The surface examined here sets a nanobody a mixed chemical problem. It is mostly β-strand, with aromatic and aliphatic side chains exposed beside asparagines and threonines, and with both acidic and basic residues nearby. A binder must cover the greasy patches without stranding the polar groups or setting like charges against each other. The target is the pyrimidine/purine nucleoside phosphorylase of Massilia, or possibly one domain of it. Every structure and binding outcome below was computed; none was measured.

The target sequence is: MGNSQFDHVSVTKKANIYFDGKCISHNLVFPDQTRKTLGVIMPGTLTFGTDTPEVMEIVQGKCRARIGPDGEWKTYEGGQQFRVPGQSSFEIEVSEPVHYVCHFSNQ

The starting nanobody is: EVQLVESGGGLVQAGESLRLSCAASGSIFGVLQEGWYRQPPGKQREGVAAIASFGRTLYAESVKGRFAISKANAKNTVYLQMNSLRPEDTAVYYCKVDTTEDDYWGQGTQVTVSS

The two are predicted to dock like this:
Amino acid sequence: MGNSQFDHVSVTKKANIYFDGKCISHNLVFPDQTRKTLGVIMPGTLTFGTDTPEVMEIVQGKCRARIGPDGEWKTYEGGQQFRVPGQSSFEIEVSEPVHYVCHFSNQ
Amino acid sequence: EVQLVESGGGLVQAGESLRLSCAASGSIFGVLQEGWYRQPPGKQREGVAAIASFGRTLYAESVKGRFAISKANAKNTVYLQMNSLRPEDTAVYYCKVDTTEDDYWGQGTQVTVSS
């Protein structure tokens, strides 16, 4: 598991606010141009489509997720993560507010 | 000033499809997300679909699998493909573009789905 904070990162001050606040995030850009988002998903179910591969790191909270519409549901809590292929999707069902980092692959 | 203009709304039967378009009148810089909201009769506006930063897409639970959002950057246009329409999809549909500096809303286009 990583550190509880990031250092030396550019943060876009305006948040991404999705669907009436069900998901809120900030864009992060690192010195090496690596891109991540730091966010919160409130209780509910959302479906995310991916362009490039992603890793969803669950910092705190409780959820279950599946990759694609035919994937098996798996439960995740703080300290766990799951990988999503590019050009795919994942569904996430949040029962306790999820604090997350999404790691995007470089193209 | 940039303006967003929606088109493609109309009256259709349940089970049919519509494709909404949202064209920007000029270049938009610093885009964080682009998407579609809708306001059903007598209800509050709700999010439908969005293209977020770094290529991510999001869909409301009620439309997943039926609606698809996409964009054509060369035309400054965002699309919402709406398949398998239901009467509960009846609403005014609004395009929204969020940037680092400001948010832009379209004026809305009516979609009516009869049973």

Both chains are numbered sequentially from the first residue shown, so nanobody positions do not follow a standard antibody scheme. In the starting model, CDR2 lay over the strands: the binder's Phe54 rested among the target's Asn27, Arg35, Thr37 and Phe104, its Leu58 covered Tyr18, Phe19 and Phe48, and its Arg56 paired with Glu54. CDR1 and CDR3 met the loop around the target's Lys14, where the binder's Asp103 formed a salt bridge. Each round below was compared with the best design so far.

## Round 1: Thr100Asp + Asp102Glu

Consider Thr100Asp + Asp102Glu, a CDR3 edit predicted to leave binding about where it was. The starting design was kept. Thr100 had only brushed the target's Thr12 and Lys14, and Asp100 did the same; residue 102 stayed at the fringe of Lys14 in either form. The added acid formed no new salt bridge, perhaps because Asp103 already answered the lysine's charge.

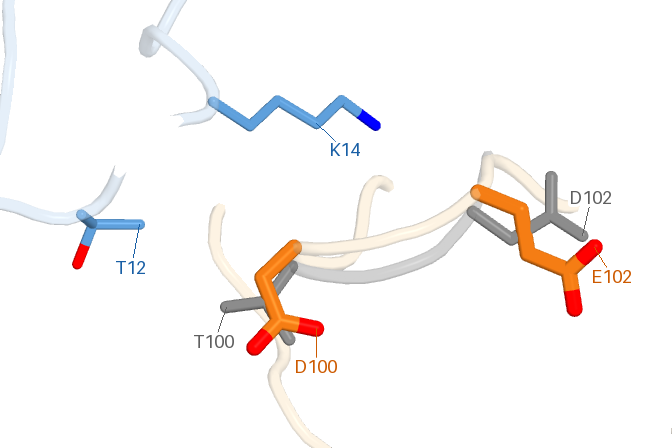
Thr100Asp near the target's Thr12 and Lys14, with the old side chain gray, the new one orange and the target's residues blue. Each close-up shows one of several predicted models, with close polar atoms joined by dashes; a bond that most other predictions lack is treated as absent in the text.

## Round 2: Asp98Ser

Of the two, the best design so far and the Asp98Ser variant, neither was predicted to be the better binder, and the edit was not carried forward. Residue 98, in CDR3, touched the target's Lys14 only lightly, as aspartate or as serine. Removing a negative charge near a lysine might be expected to cost something, but so slight a contact probably had little to lose.

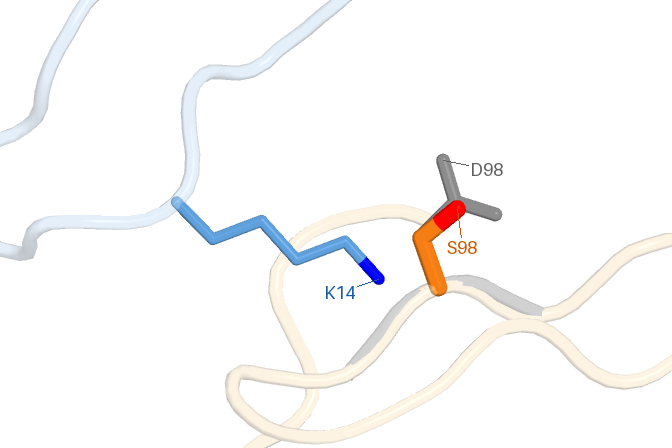
Asp98Ser beside the target's Lys14.

## Round 3: Tyr59Lys + Glu101Thr

Given Tyr59Lys + Glu101Thr, binding to the target was predicted to rise, and the pair became the best design so far. Lys59, late in CDR2, kept the light contact with the target's Phe19 and Thr47 that Tyr59 had made. In CDR3, Glu101 had no steady partner, while Thr101 grazed Lys14. These small differences do not explain the gain, nor can it be divided between the two edits.

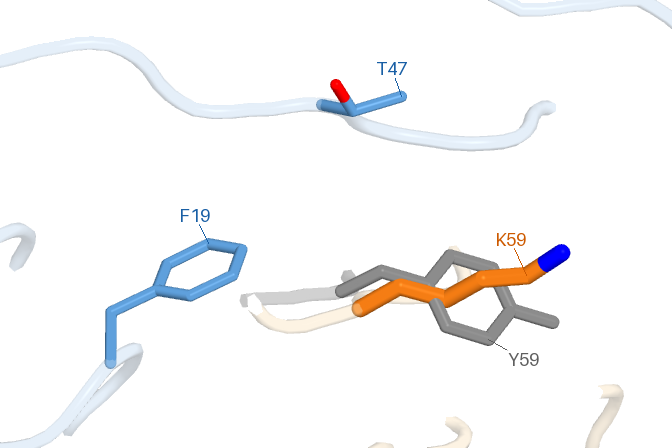
Tyr59Lys near the target's Phe19 and Thr47.

## Round 4: Leu32Tyr + Phe54Pro

In silico, the affinity of the Leu32Tyr + Phe54Pro variant declined greatly relative to the best design so far, which was retained. In CDR1, Tyr32 gave up Leu32's packing on the target's Lys14 but reached Thr12 and Asn16, with hydrogen bonds to Asn16 and to the backbone of Lys14. In CDR2, Pro54 kept only Phe104 of the four residues Phe54 had covered, and Ser53 lost its hydrogen bond to Asn27. The loss of a large aromatic side chain probably outweighed the gains in CDR1.

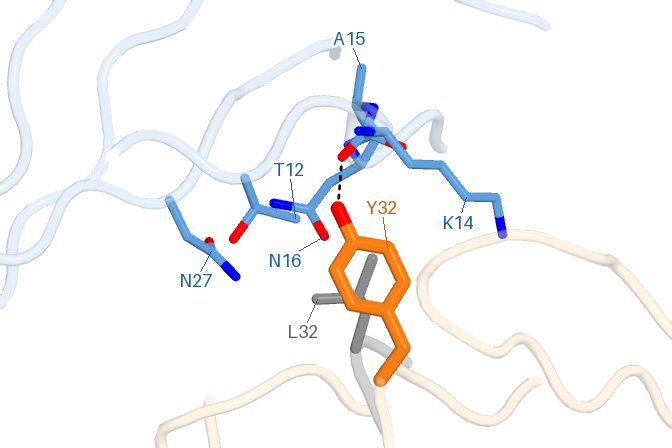
Leu32Tyr among the target's Thr12, Lys14, Ala15, Asn16 and Asn27.

## Round 5: Arg56Gln + Leu58Ile

Next came Arg56Gln + Leu58Ile, both in CDR2, which was predicted to help binding to the target and became the best design so far. Gln56 exchanged Arg56's salt bridge with the target's Glu54 for a hydrogen bond, and packed on Glu54 and Phe104 instead of Phe48 and Cys102. Ile58 kept Tyr18, Phe19 and Phe48 and added Leu46. Nearby, Phe54 gained contact with Lys36, Ala50 with Tyr18 and Glu61 with Thr45. The broader nonpolar contact at 58 may have contributed, but the edits were not separated.

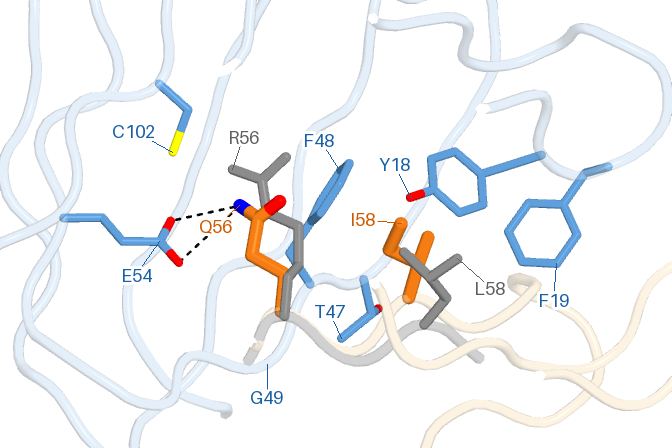
Arg56Gln and Leu58Ile near the target's Tyr18, Phe19, Thr47, Phe48, Gly49, Glu54 and Cys102.

## Round 6: Leu32Trp + Phe54Thr

Consider Leu32Trp + Phe54Thr, which was predicted to worsen binding severely and was set aside. Trp32 spread over the target's Thr12, Lys14, Ala15 and Asn16, where Leu32 had met Lys14 alone. Thr54, however, held only Phe104, losing Asn27, Arg35, Lys36 and Thr37. A small, partly polar side chain was probably a poor substitute for phenylalanine there, whatever the tryptophan added.

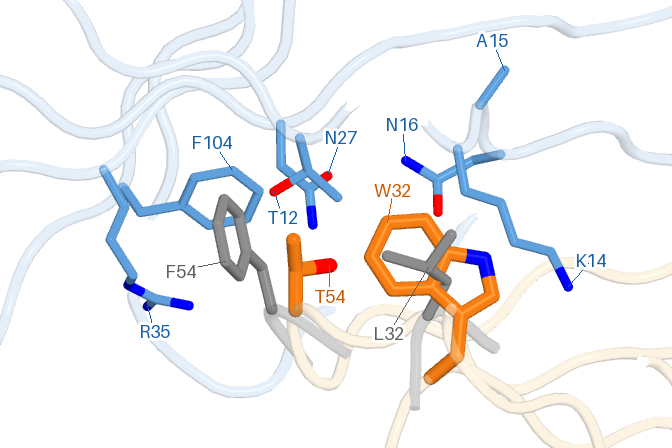
Leu32Trp and Phe54Thr among the target's Thr12, Lys14, Ala15, Asn16, Asn27, Arg35 and Phe104.

## Round 7: Ala52Ser + Thr100His

Of the two, the best design so far and the Ala52Ser + Thr100His variant, neither was expected to bind better, so the former stood. Ser52, in CDR2, touched the target's Tyr18 as faintly as Ala52 had. His100, in CDR3, settled more firmly on Thr12. Elsewhere Gln56 gained Phe48, Phe54 lost Lys36, and Gln33 lost its hydrogen bond to the backbone of Ile17. The modest gains and losses may have cancelled.

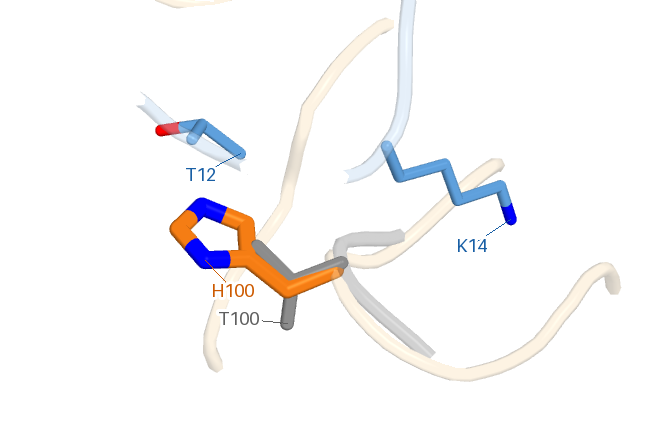
Thr100His near the target's Thr12 and Lys14.

## Round 8: Leu32Thr + Gln56Lys

Given Leu32Thr + Gln56Lys, predicted binding to the target stayed level, and the edit was not adopted. Thr32 no longer packed on the target's Lys14 and only skimmed Asn16, Tyr18 and Asn27. Lys56 made a salt bridge with Glu54 and packed on Phe48 and Phe90. In the framework, Tyr37 gained contact with Phe19 and Arg45 paired with Asp20, while Ala50, Phe54 and Lys59 each lost a packing contact. The opposite charges at 56 and Glu54 may have helped to offset what was lost.

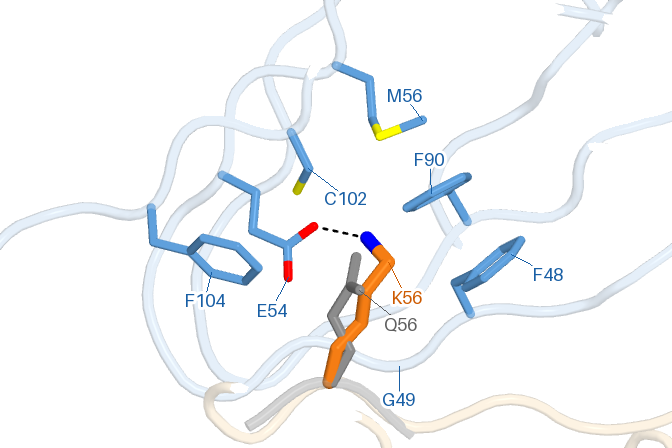
Gln56Lys near the target's Phe48, Gly49, Glu54, Met56, Phe90, Cys102 and Phe104.

## Round 9: Phe54Leu + Gly55Thr

In silico, the Phe54Leu + Gly55Thr variant's affinity fell far below that of the best design so far, which remained in place. Leu54 kept the target's Arg35 and Phe104 but lost Asn27, Lys36 and Thr37. Next to it, Thr55 gained packing and a hydrogen bond to Asp51, where Gly55 had made only light contact. Leucine is nonpolar but not aromatic, and smaller than phenylalanine, which may be why it covered less.

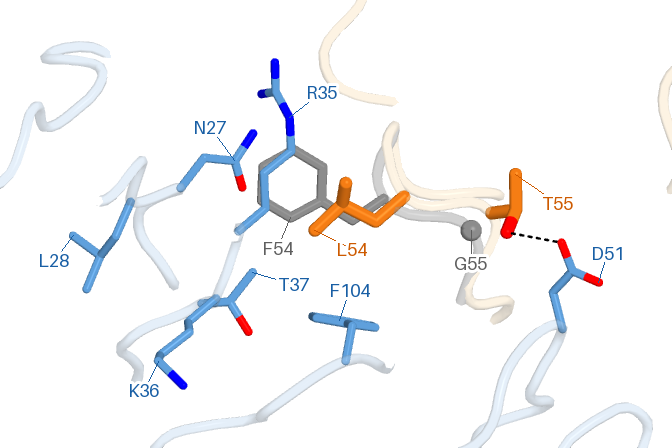
Phe54Leu and Gly55Thr among the target's Asn27, Leu28, Arg35, Lys36, Thr37, Asp51 and Phe104.

## Round 10: Gly55Pro + Thr101His

Now take Gly55Pro + Thr101His, which was predicted to hurt binding to the target and was not kept. Pro55 packed on the target's Asp51 and Phe104, more contact than Gly55 had made, and His101 brushed Lys14 much as Thr101 had. Two hydrogen bonds disappeared: Gln33 to the backbone of Ile17, and Ser53 to Asn27. Replacing the smallest residue with a bulkier one may have disturbed this turn of CDR2, though the pairing leaves that uncertain.

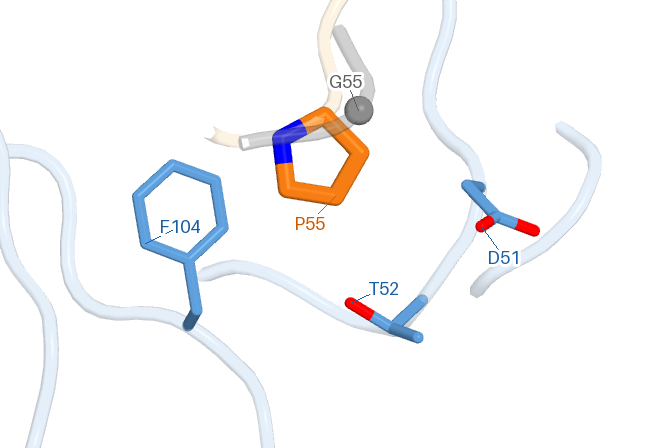
Gly55Pro near the target's Asp51, Thr52 and Phe104.

## Round 11: Leu32Tyr + Thr99Ser

Consider Leu32Tyr + Thr99Ser, which was predicted to worsen binding and left the best design so far in place. Tyr32 again packed on the target's Thr12 and Asn16 and hydrogen-bonded to Asn16 and the backbone of Lys14. Ser99 preserved the hydrogen bond from the binder's backbone to Lys14, but Gln33 lost its bond to the backbone of Ile17. With more contacts at 32 and little change at 99, the interface does not clearly explain the decline.

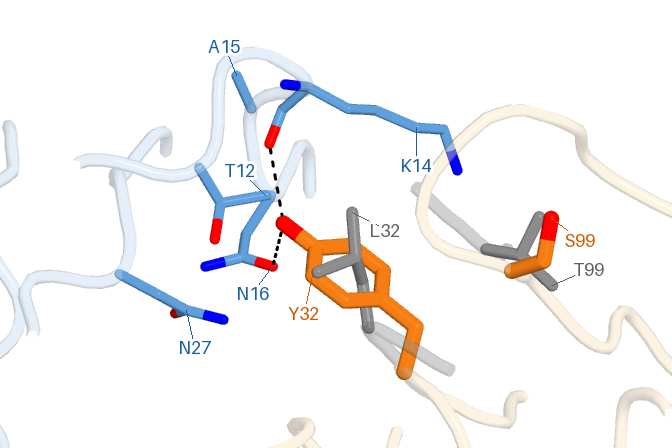
Leu32Tyr and Thr99Ser near the target's Thr12, Lys14, Ala15, Asn16 and Asn27.

## Round 12: Phe54Ser + Ile58Tyr

Of the two, the best design so far and the Phe54Ser + Ile58Tyr variant, the better binder by a wide margin was predicted to be the former, and it was retained. Ser54 kept only the target's Phe104. Tyr58 held Tyr18, Phe19 and Phe48 but dropped Leu46. Gln33 and Ala50 came away from Tyr18, and Ser53 lost its bond to Asn27. Small, polar serine probably could not cover the ground phenylalanine had; the share due to Tyr58 is unknown.

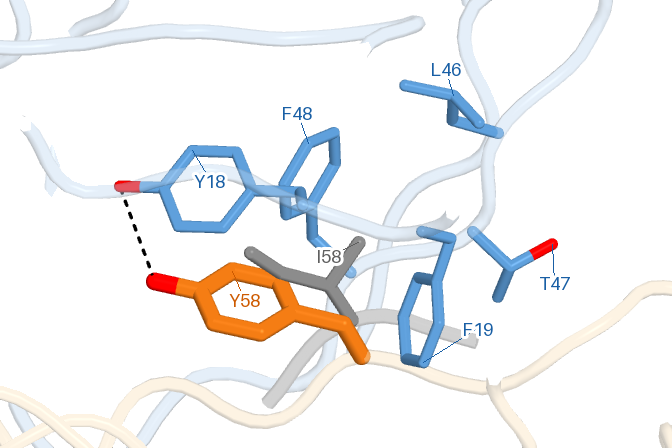
Ile58Tyr near the target's Tyr18, Phe19, Leu46, Thr47 and Phe48.

## Round 13: Ser53Glu

Given Ser53Glu, predicted binding to the target stayed level, and the edit was not carried forward. Glu53, in CDR2, kept the hydrogen bond to the target's Asn27 that Ser53 had made. Leu32 gained Thr12 and Gln56 gained Phe48, while Gln33 lost its bond to the backbone of Ile17. Both side chains are polar, which may be why the exchange cost so little.

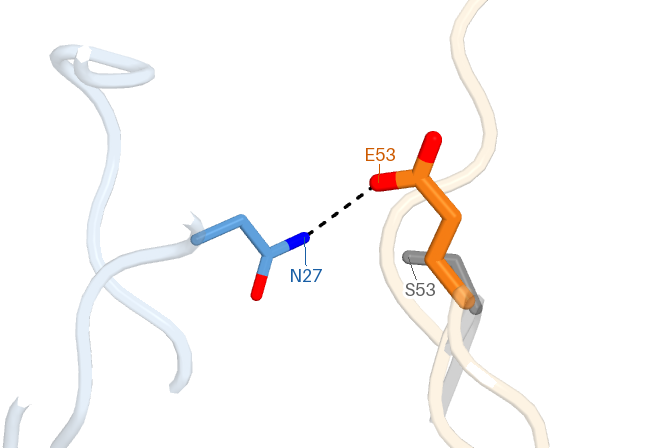
Ser53Glu beside the target's Asn27.

## Round 14: Gln33Asn

In silico, the Gln33Asn variant's affinity improved over the best design so far, and the edit was adopted. In CDR1, Asn33 still packed on the target's Tyr18 but hydrogen-bonded to Asn16 rather than to the backbone of Ile17. Tyr37 gained packing on Phe19 and a hydrogen bond to its backbone, and Arg45 gained a salt bridge with Asp20. This edit came alone, so the predicted gain belongs to it; the added polar and charged pairings are a plausible reason.

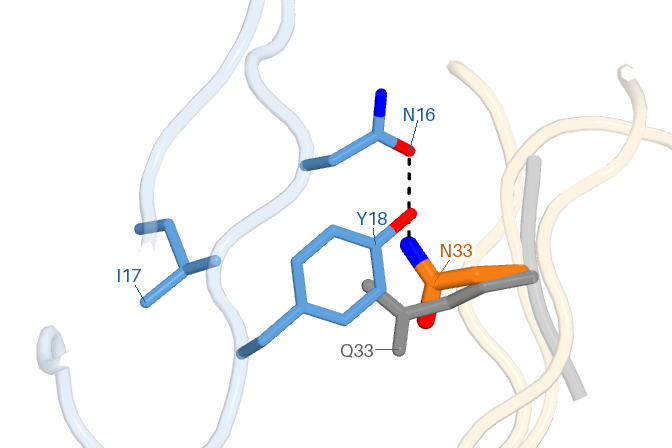
Gln33Asn among the target's Asn16, Ile17 and Tyr18.

## Round 15: Ile58Arg + Thr101Asn

The next edit was Ile58Arg + Thr101Asn, which was predicted to hurt binding to the target badly and was rejected. Arg58 kept the target's Tyr18 and Phe19 but lost Leu46 and Phe48, and Asn101 lost its light touch on Lys14. The framework contacts of Tyr37 with Phe19 and Arg45 with Asp20 also vanished, although Asn33 gained a hydrogen bond to Tyr18. A charged side chain was probably ill suited to the largely nonpolar patch under residue 58.

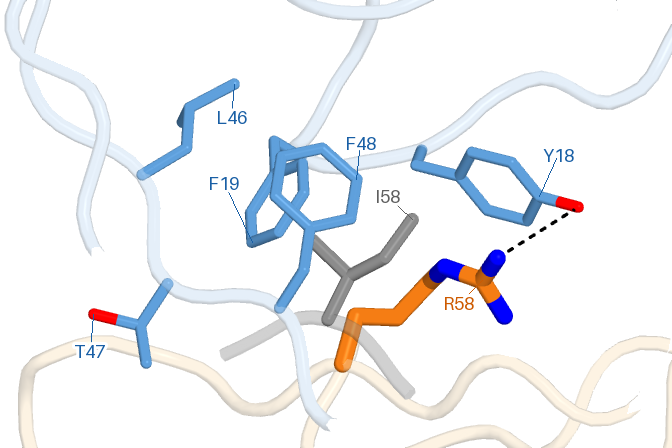
Ile58Arg near the target's Tyr18, Phe19, Leu46, Thr47 and Phe48.

## Round 16: Phe54Tyr

Consider Phe54Tyr, which was predicted to leave binding about the same and did not displace the best design so far. Tyr54 kept every target residue that Phe54 had packed on: Asn27, Arg35, Lys36, Thr37 and Phe104. It also added a hydrogen bond to the backbone of Leu28, with no predicted benefit. The retained aromatic ring probably explains why so little changed.

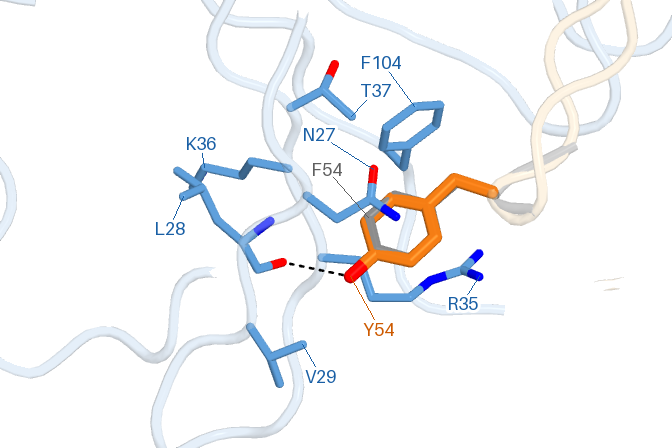
Phe54Tyr among the target's Asn27, Leu28, Val29, Arg35, Lys36, Thr37 and Phe104.

## Round 17: Asn33Phe + Asp102Glu

Of the two, the best design so far and the Asn33Phe + Asp102Glu variant, neither was predicted to be the better binder, and the edit was dropped. Phe33 lost the hydrogen bond to the target's Asn16 but packed on Asn16, Ile17 and Tyr18. Glu102 kept the backbone hydrogen bond to Lys14, while Ser53 lost its bond to Asn27. Wider nonpolar contact may have made up for the missing hydrogen bonds.

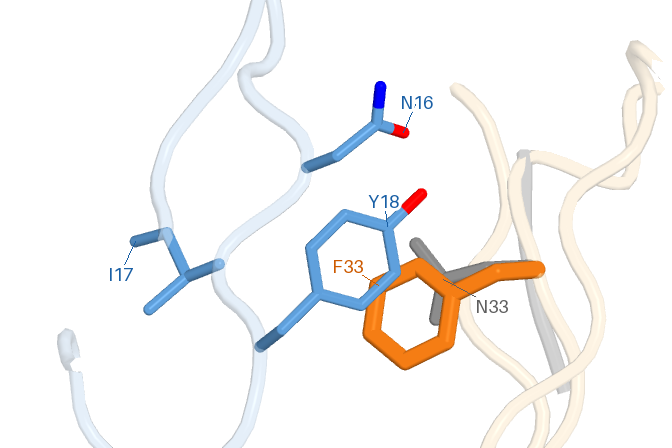
Asn33Phe among the target's Asn16, Ile17 and Tyr18.

## Round 18: Ser53Gly + Thr57Asp

Given Ser53Gly + Thr57Asp, binding to the target was again modelled as level, and the best design so far stood. Gly53 lost the hydrogen bond to the target's Asn27 and only grazed Tyr18 and Phe104. Asp57 lost the side-chain hydrogen bond to the backbone of Gly49 but kept the bond between the two backbones. That surviving bond, which does not depend on the side chain, may have limited the cost.

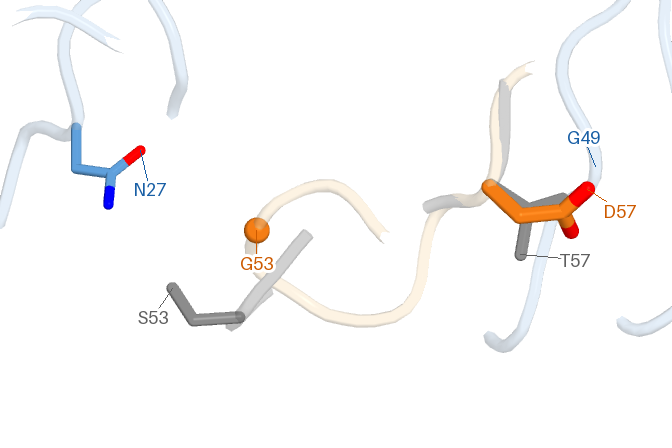
Ser53Gly and Thr57Asp near the target's Asn27 and Gly49.

## Round 19: Asp98Glu

In silico, the Asp98Glu variant's affinity was on par with that of the best design so far, and the edit was not adopted. Asp98 had lightly touched the target's Lys14 and Ile17; the longer Glu98 packed on Ile17 and hydrogen-bonded to its backbone. The contacts do not show why this apparent gain brought no predicted improvement.

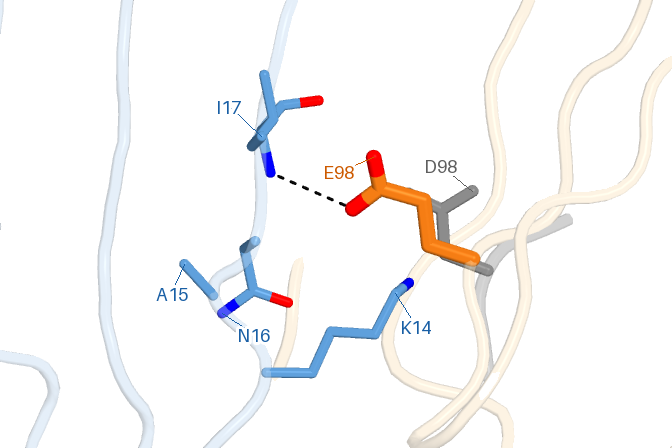
Asp98Glu near the target's Lys14, Ala15, Asn16 and Ile17.

## What this target wants from a binder

The best design overall was the one adopted in Round 14. It carried Gln33Asn, Arg56Gln, Leu58Ile, Tyr59Lys and Glu101Thr, and was predicted to bind far better than the starting nanobody.

The final nanobody sequence is: EVQLVESGGGLVQAGESLRLSCAASGSIFGVLNEGWYRQPPGKQREGVAAIASFGQTIKAESVKGRFAISKANAKNTVYLQMNSLRPEDTAVYYCKVDTTTDDYWGQGTQVTVSS

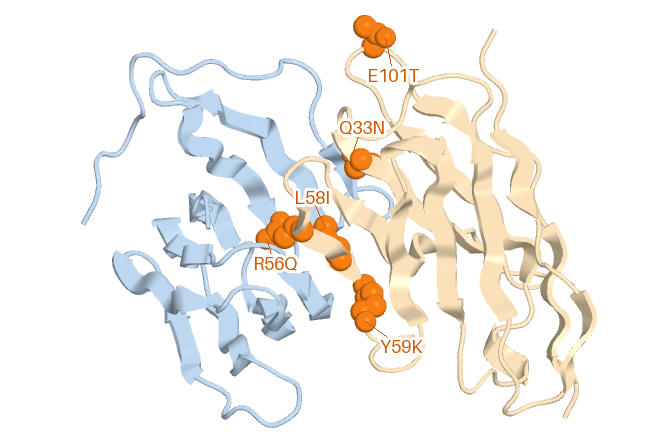
The whole final complex, with the target pale blue, the binder pale orange and the side chains that differ from the start shown as orange spheres.

The predictions favored a large aromatic side chain at binder position 54, resting on the target's Asn27, Arg35, Lys36, Thr37 and Phe104. Tyrosine alone matched phenylalanine, whereas proline, threonine, leucine and serine all appeared in variants that fell far behind, though always with a second edit.

Position 58 seemed to want a compact nonpolar residue against Tyr18, Phe19, Leu46 and Phe48. Isoleucine arrived in a favorable pair; arginine and tyrosine appeared in poor ones, the latter confounded by the loss of Phe54. At 56, a side chain able to pair with Glu54 was favored: glutamine came in with an improvement, and lysine was tolerated alongside another edit.

At 33, asparagine was favored over glutamine, and phenylalanine was tolerated in a pair. Leu32 was best left alone, since aromatic replacements brought contacts but no predicted gain, although none was tested singly. Gly55 was also best kept, with the same caution.

Positions 53, 98, 100 and 102 were forgiving, and extra acid near Lys14 brought no predicted benefit while Asp103 held it. Lys59 and Thr101 were favored together, for reasons the contacts leave open. Above all, the predictions advised against trading the aromatic contact at 54 for new contacts elsewhere.